The target is an ArsR/SmtB family transcription factor from Ensifer.

Target sequence: MIENEIFRALADPTRRAIFEKLADGSMNASALREGMDISQPAMSQHISVLRSAGLVKEQRQGRFVNYEVDPDGLAQVALWLAKYRAYWPARIEALKILLKDMDQ

Starting minibinder: SPEAALERIRGMISIAMEQPSDDAALAILRRAYAELLKLPESDEVDFVRSLIRIFYKYFRHMRRLRAAQ

Modelled complex:
Amino acid sequence: MIENEIFRALADPTRRAIFEKLADGSMNASALREGMDISQPAMSQHISVLRSAGLVKEQRQGRFVNYEVDPDGLAQVALWLAKYRAYWPARIEALKILLKDMDQ
Amino acid sequence: SPEAALERIRGMISIAMEQPSDDAALAILRRAYAELLKLPESDEVDFVRSLIRIFYKYFRHMRRLRAAQ
């Protein structure tokens, strides 16, 4: 559920780069686009995906909008990594055993 | 094996989030990055590199904010 949304949100290298910029400090969409070869509508869509996954939140200061990392979202990434660690060796080993039995 | 190394590195990122200080978290992430550099390039390595960079910049940013208090 939330775990799938986080993976989908961070599977895209462009969204990882955006998230990385925001990890270093809050900024608006125009500042995020600096040094990136993407359109404003594409940036807006990337931010929307990151916000929907709970990784980024909007910060209003008057009529200006900044974005920043949501600490709760980052904690969920860390928890997802811990679960992934627990699942990965067991799933790979189970698959290897199944495939070996089929070759018999 | 590369797979076991990646698993350890992912675990180090998770452990960094549990540290009592930003400096302790940053030290673990620097070690994780150094270990990652020993692995052959792949999409998995690239993904994990991105995560290390994200968490590193986050803790560095938080350290700056907390130092300003």

All structures and binding effects described here are inferred by computation rather than observed in experiments.

The first design makes Y58F in helix 3 of the starting binder, our initial reference, where Tyr58 rests against the target's Val69 and Leu74. The variant is predicted to bind about as strongly as the reference. Phe58 keeps Leu74 but loses Val69, so the hydroxyl seems to matter little. Tyrosine stays.

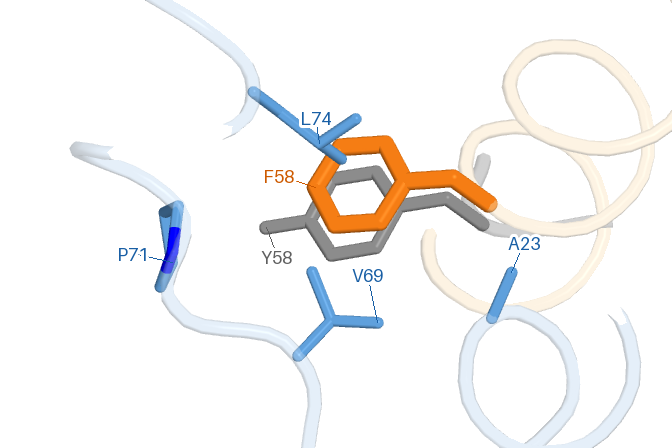
Y58F near Val69, Pro71 and Leu74, with the old side chain gray, the new one orange and target residues blue. In every panel, a dashed line is a polar contact in that particular model; the text follows the consensus of the predictions, so the two can differ.

E44Y replaces a helix 3 glutamate that has no stable contact with the target. Following this mutation, the binder is expected to hold about as tightly as before. The tyrosine finds no lasting partner either and is not kept.

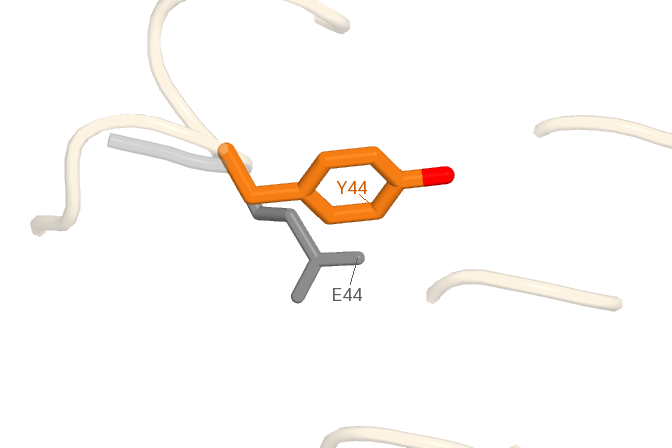
E44Y, with the old binder superimposed on the new pose and no target residue close enough to draw.

F47D changes a helix 3 phenylalanine lying against the target's Leu10 and Arg16. It is predicted to be very detrimental to binding, and the binder can no longer be placed reliably. Aspartate might seem a natural partner for arginine, but it probably cannot replace the ring's broad nonpolar surface.

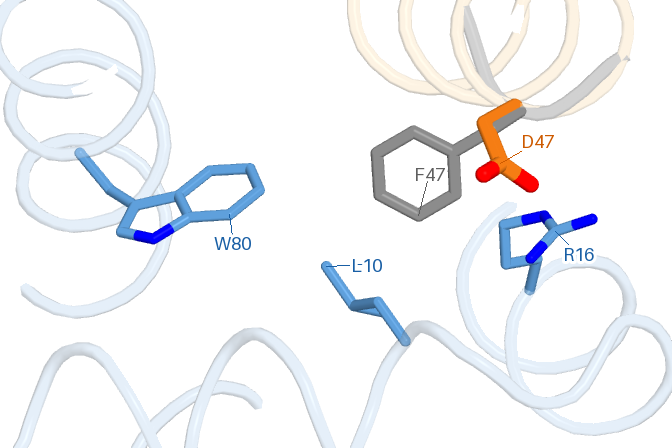
F47D overlaid on the reference pose, beside target Leu10, Arg16 and Trp80.

In helix 1, S14D alters a serine that grazes the target's Ala78, Ala82 and Arg85. Carrying it, the binder is severely impaired in modelled binding. Asp14 brushes only the alanines, and the salt bridge from binder Lys57 to target Glu20 disappears. A carboxylate beside these methyl groups may be costly to desolvate, unsettling the wider interface.

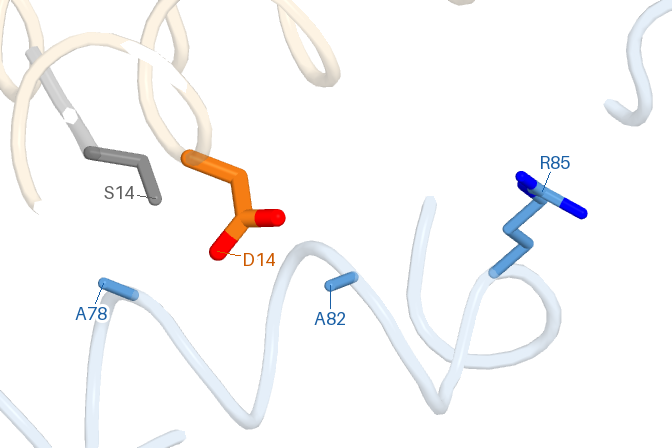
S14D with target Ala78, Ala82 and Arg85.

Next door, I13L reshapes a side chain that leans on the target's Leu81. If it is applied, predicted binding stays roughly flat. Leu13 still meets Leu81, although binder Arg10 loses its contact there. Either aliphatic shape appears adequate, and the reference keeps isoleucine.

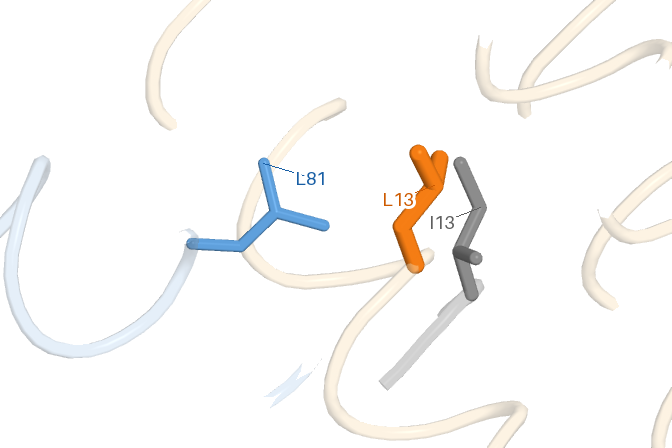
I13L beside target Leu81.

R64F removes a helix 3 arginine that forms a salt bridge with the target's Asp24 and hydrogen-bonds to its backbone. Computed affinity stays about where it was. Phe64 makes no persistent contact, which suggests that these polar links are dispensable, perhaps because binder Arg60 also pairs with Asp24 in the reference. The mutation is set aside.

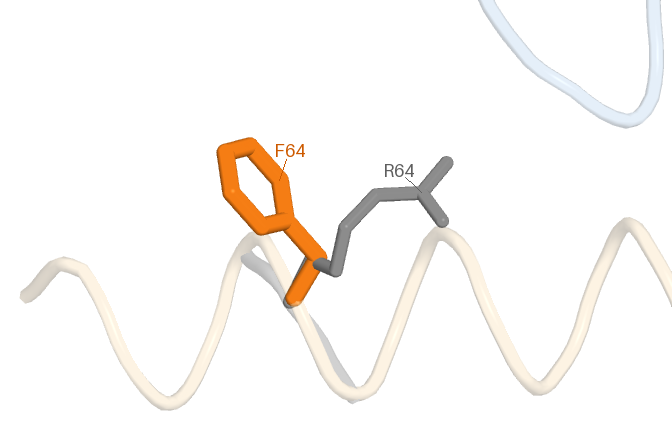
R64F, with the old binder laid over the new pose and no target residue within drawing range.

R53N+K57F+R64H changes three basic residues along helix 3. Arg53 and Lys57 form salt bridges with the target's Glu20, Lys57 also lies along target Ala23 and Asp24, and Arg64 pairs with Asp24. This variant is predicted to bind far less strongly than the reference, and it has no dependable pose. Stripping positive charge from opposite an acidic patch is a plausible cause, though no single mutation can be blamed.

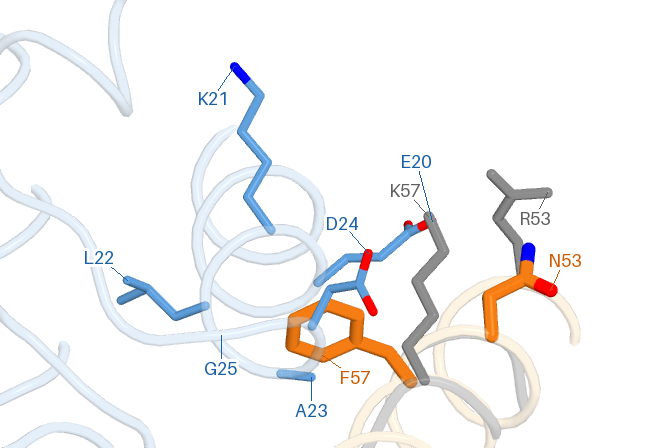
K57F and R53N overlaid on the reference pose, along target Glu20 through Gly25.

R10D+I54A+Y58A spans helices 1 and 3. Binder Arg10 contacts target Leu81 and Tyr84, Ile54 sits on target Phe19 and Glu20, and Tyr58 covers target Val69 and Leu74. Following these mutations, the binder is expected to hold much less tightly. No convincing placement emerges. The alanines probably leave hydrophobic surface uncovered, and the charge reversal may add to the cost.

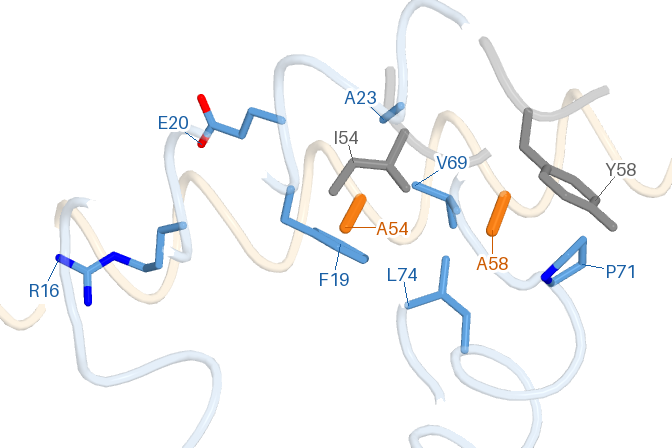
I54A and Y58A among target residues including Phe19, Glu20, Val69 and Leu74.

Y58W returns to the binder tyrosine over target Val69 and Leu74. It is predicted to be beneficial for binding, and this design becomes the reference. Trp58 keeps both contacts and reaches target Pro71, so the larger ring plausibly covers this nonpolar patch more fully. Elsewhere, binder Ser14 now touches and hydrogen-bonds to target Arg85, while binder His61 loses its hydrogen bond to the backbone of target Asp24.

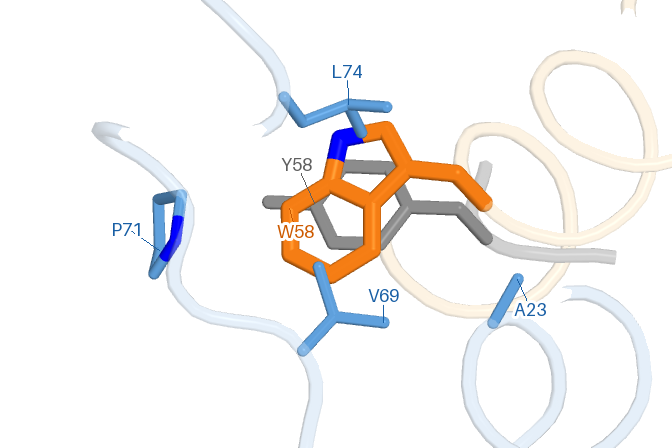
Y58W with target Ala23, Val69, Pro71 and Leu74.

On that background, S14N+F47R+I54F changes the serine bonded to target Arg85, the phenylalanine now against target Leu10, Arg16 and Trp80, and the isoleucine on target Phe19 and Glu20. Carrying all three, the binder is greatly impaired in predicted binding, and its position becomes uncertain. Binder Arg47 could repel Arg16, and the larger residues at 14 and 54 could crowd the interface, but these effects cannot be separated.

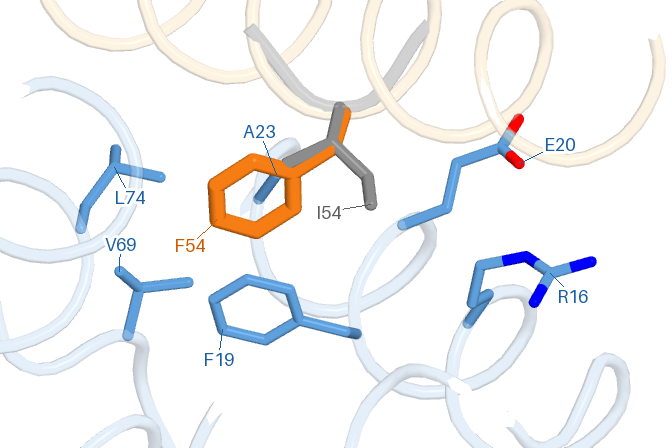
I54F overlaid on the reference pose, near target residues including Phe19, Glu20 and Leu74.

P2V alters a proline at the start of helix 1 with no regular target partner. If it is applied, computed binding remains essentially level. Valine does not engage the target either, and the reference stands.

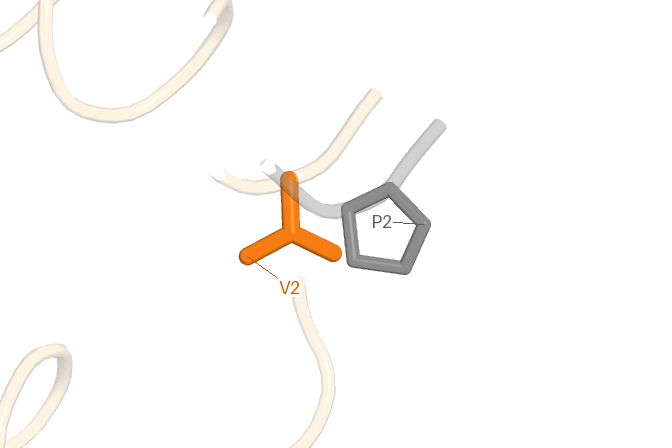
P2V, with no target residue near enough to show.

K57Y replaces the binder lysine that bridges to target Glu20 and runs along Ala23 and Asp24. With this mutation, predicted affinity falls sharply, and no trustworthy pose remains. Lysine likely suits the site because it offers both a slender chain for packing and a positive charge, whereas tyrosine is bulky and neutral.

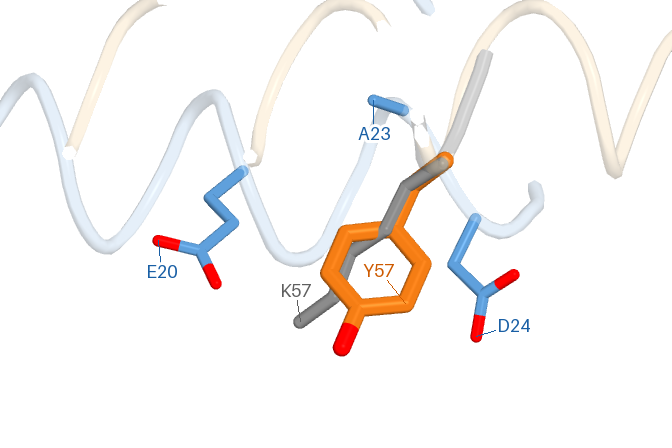
K57Y overlaid on the reference pose, with target Glu20, Ala23 and Asp24.

E35I+L37E+H61N changes two helix 2 residues without stable target contacts, plus the helix 3 histidine against target Asp24 and Gly25. The variant is predicted to bind more strongly than the reference and takes its place. Ile35 and Glu37 remain unengaged, Asn61 touches Asp24, and the pose shifts. Binder Met17 gains target Ala75 and binder Glu44 gains target Trp88, while Ser14 lets go of target Arg85 and Trp58 of target Pro71. The benefit may come from this reseating, but it cannot be assigned to any one mutation.

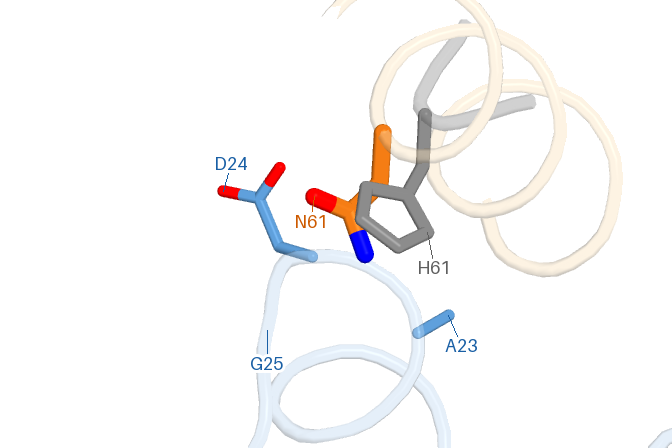
H61N beside target Ala23, Asp24 and Gly25.

I52V trims a helix 3 isoleucine that has no consistent target contact. Following it, the binder is expected to hold about as tightly as the reference. Val52 also stays off the target, and binder Met17 loses target Ala78 at no evident cost. Isoleucine is retained.

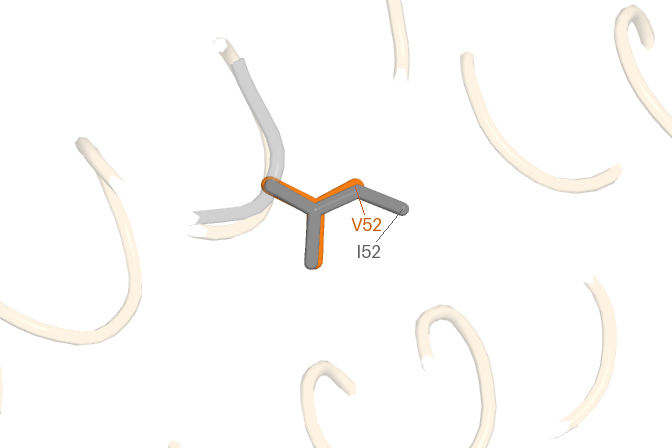
I52V, with no target residue close enough to appear.

E18A+E44D+R63E shortens the binder's Glu44, which rests on target Trp88, and changes Glu18 in helix 1 and Arg63 in helix 3, neither steadily touching the target. The combination is predicted to be strongly detrimental. Asp44 loses Trp88, Ala18 just skims target Leu98, and Glu63 has no partner. Shorter reach at 44, or added negative charge on the helix facing the acidic patch, might contribute, but the contacts do not explain so large a drop.

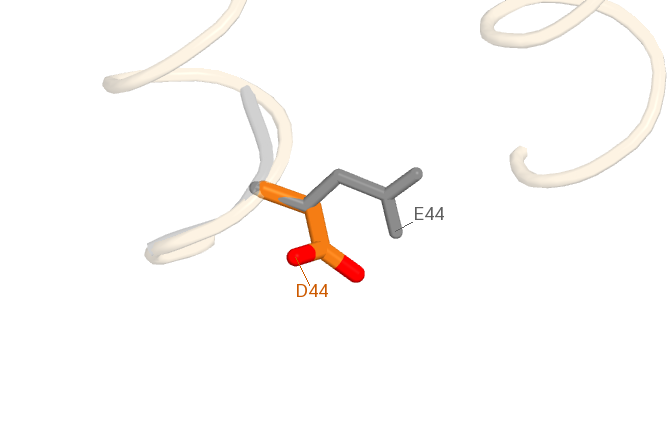
E44D, with the old binder superimposed on the new pose and no target residue in drawing range.

S21T+R31E+M62Q changes residues in a binder loop, helix 2 and helix 3, all without lasting target contacts. Carrying them, the binder is essentially unchanged in modelled binding, and they are not adopted. Of the three, only Glu31 grazes the target, at Leu98. Binder Ser14 settles against target Leu81 and Ala82, and binder Glu7 replaces Glu44 on target Trp88, suggesting that the Glu44 contact is itself replaceable.

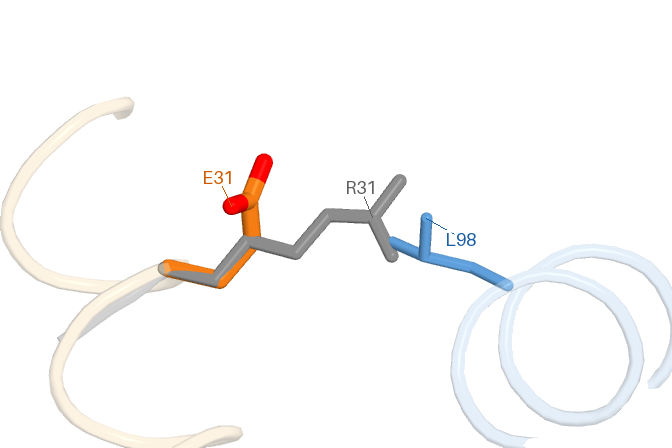
R31E near target Leu98, with the old binder laid over the new pose.

The best design overall carries E35I+L37E+Y58W+H61N. It is predicted to bind far better than the starting binder, with a confidently modelled interface.

Final sequence: SPEAALERIRGMISIAMEQPSDDAALAILRRAYAILEKLPESDEVDFVRSLIRIFYKWFRNMRRLRAAQ

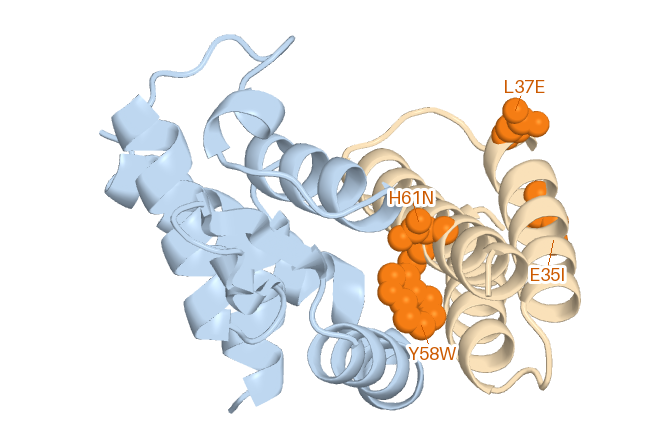
The whole final complex, with the target pale blue, the binder pale orange and side chains that differ from the start as orange spheres.

The predictions favor a binder whose helix 3 presents a hydrophobic face: Phe47 against target Leu10 and Arg16, Ile54 against target Phe19 and Glu20, Phe55 against target Leu74, Val77 and Ala78, and an aromatic residue at 58, preferably tryptophan, over target Val69 and Leu74. Helix 1 extends that face, with isoleucine or leucine at 13 on target Leu81 and Met17 on target Ala75 and Ala78. The case for Phe55 and Met17 rests on contacts alone, and Ile54 changes only alongside other residues.

They also favor positive charge opposite the target's Glu20 and Asp24, most clearly binder Lys57, with Arg53 and Arg60 alongside and Arg64 apparently optional. The final model has a further salt bridge from binder Glu7 to target Arg85, and the binder's Ile35, Glu37 and Asn61 are supported only as a set. The predictions argue against a charged residue at binder position 47, an aromatic ring in place of Lys57, and aspartate in place of the small, neutral Ser14.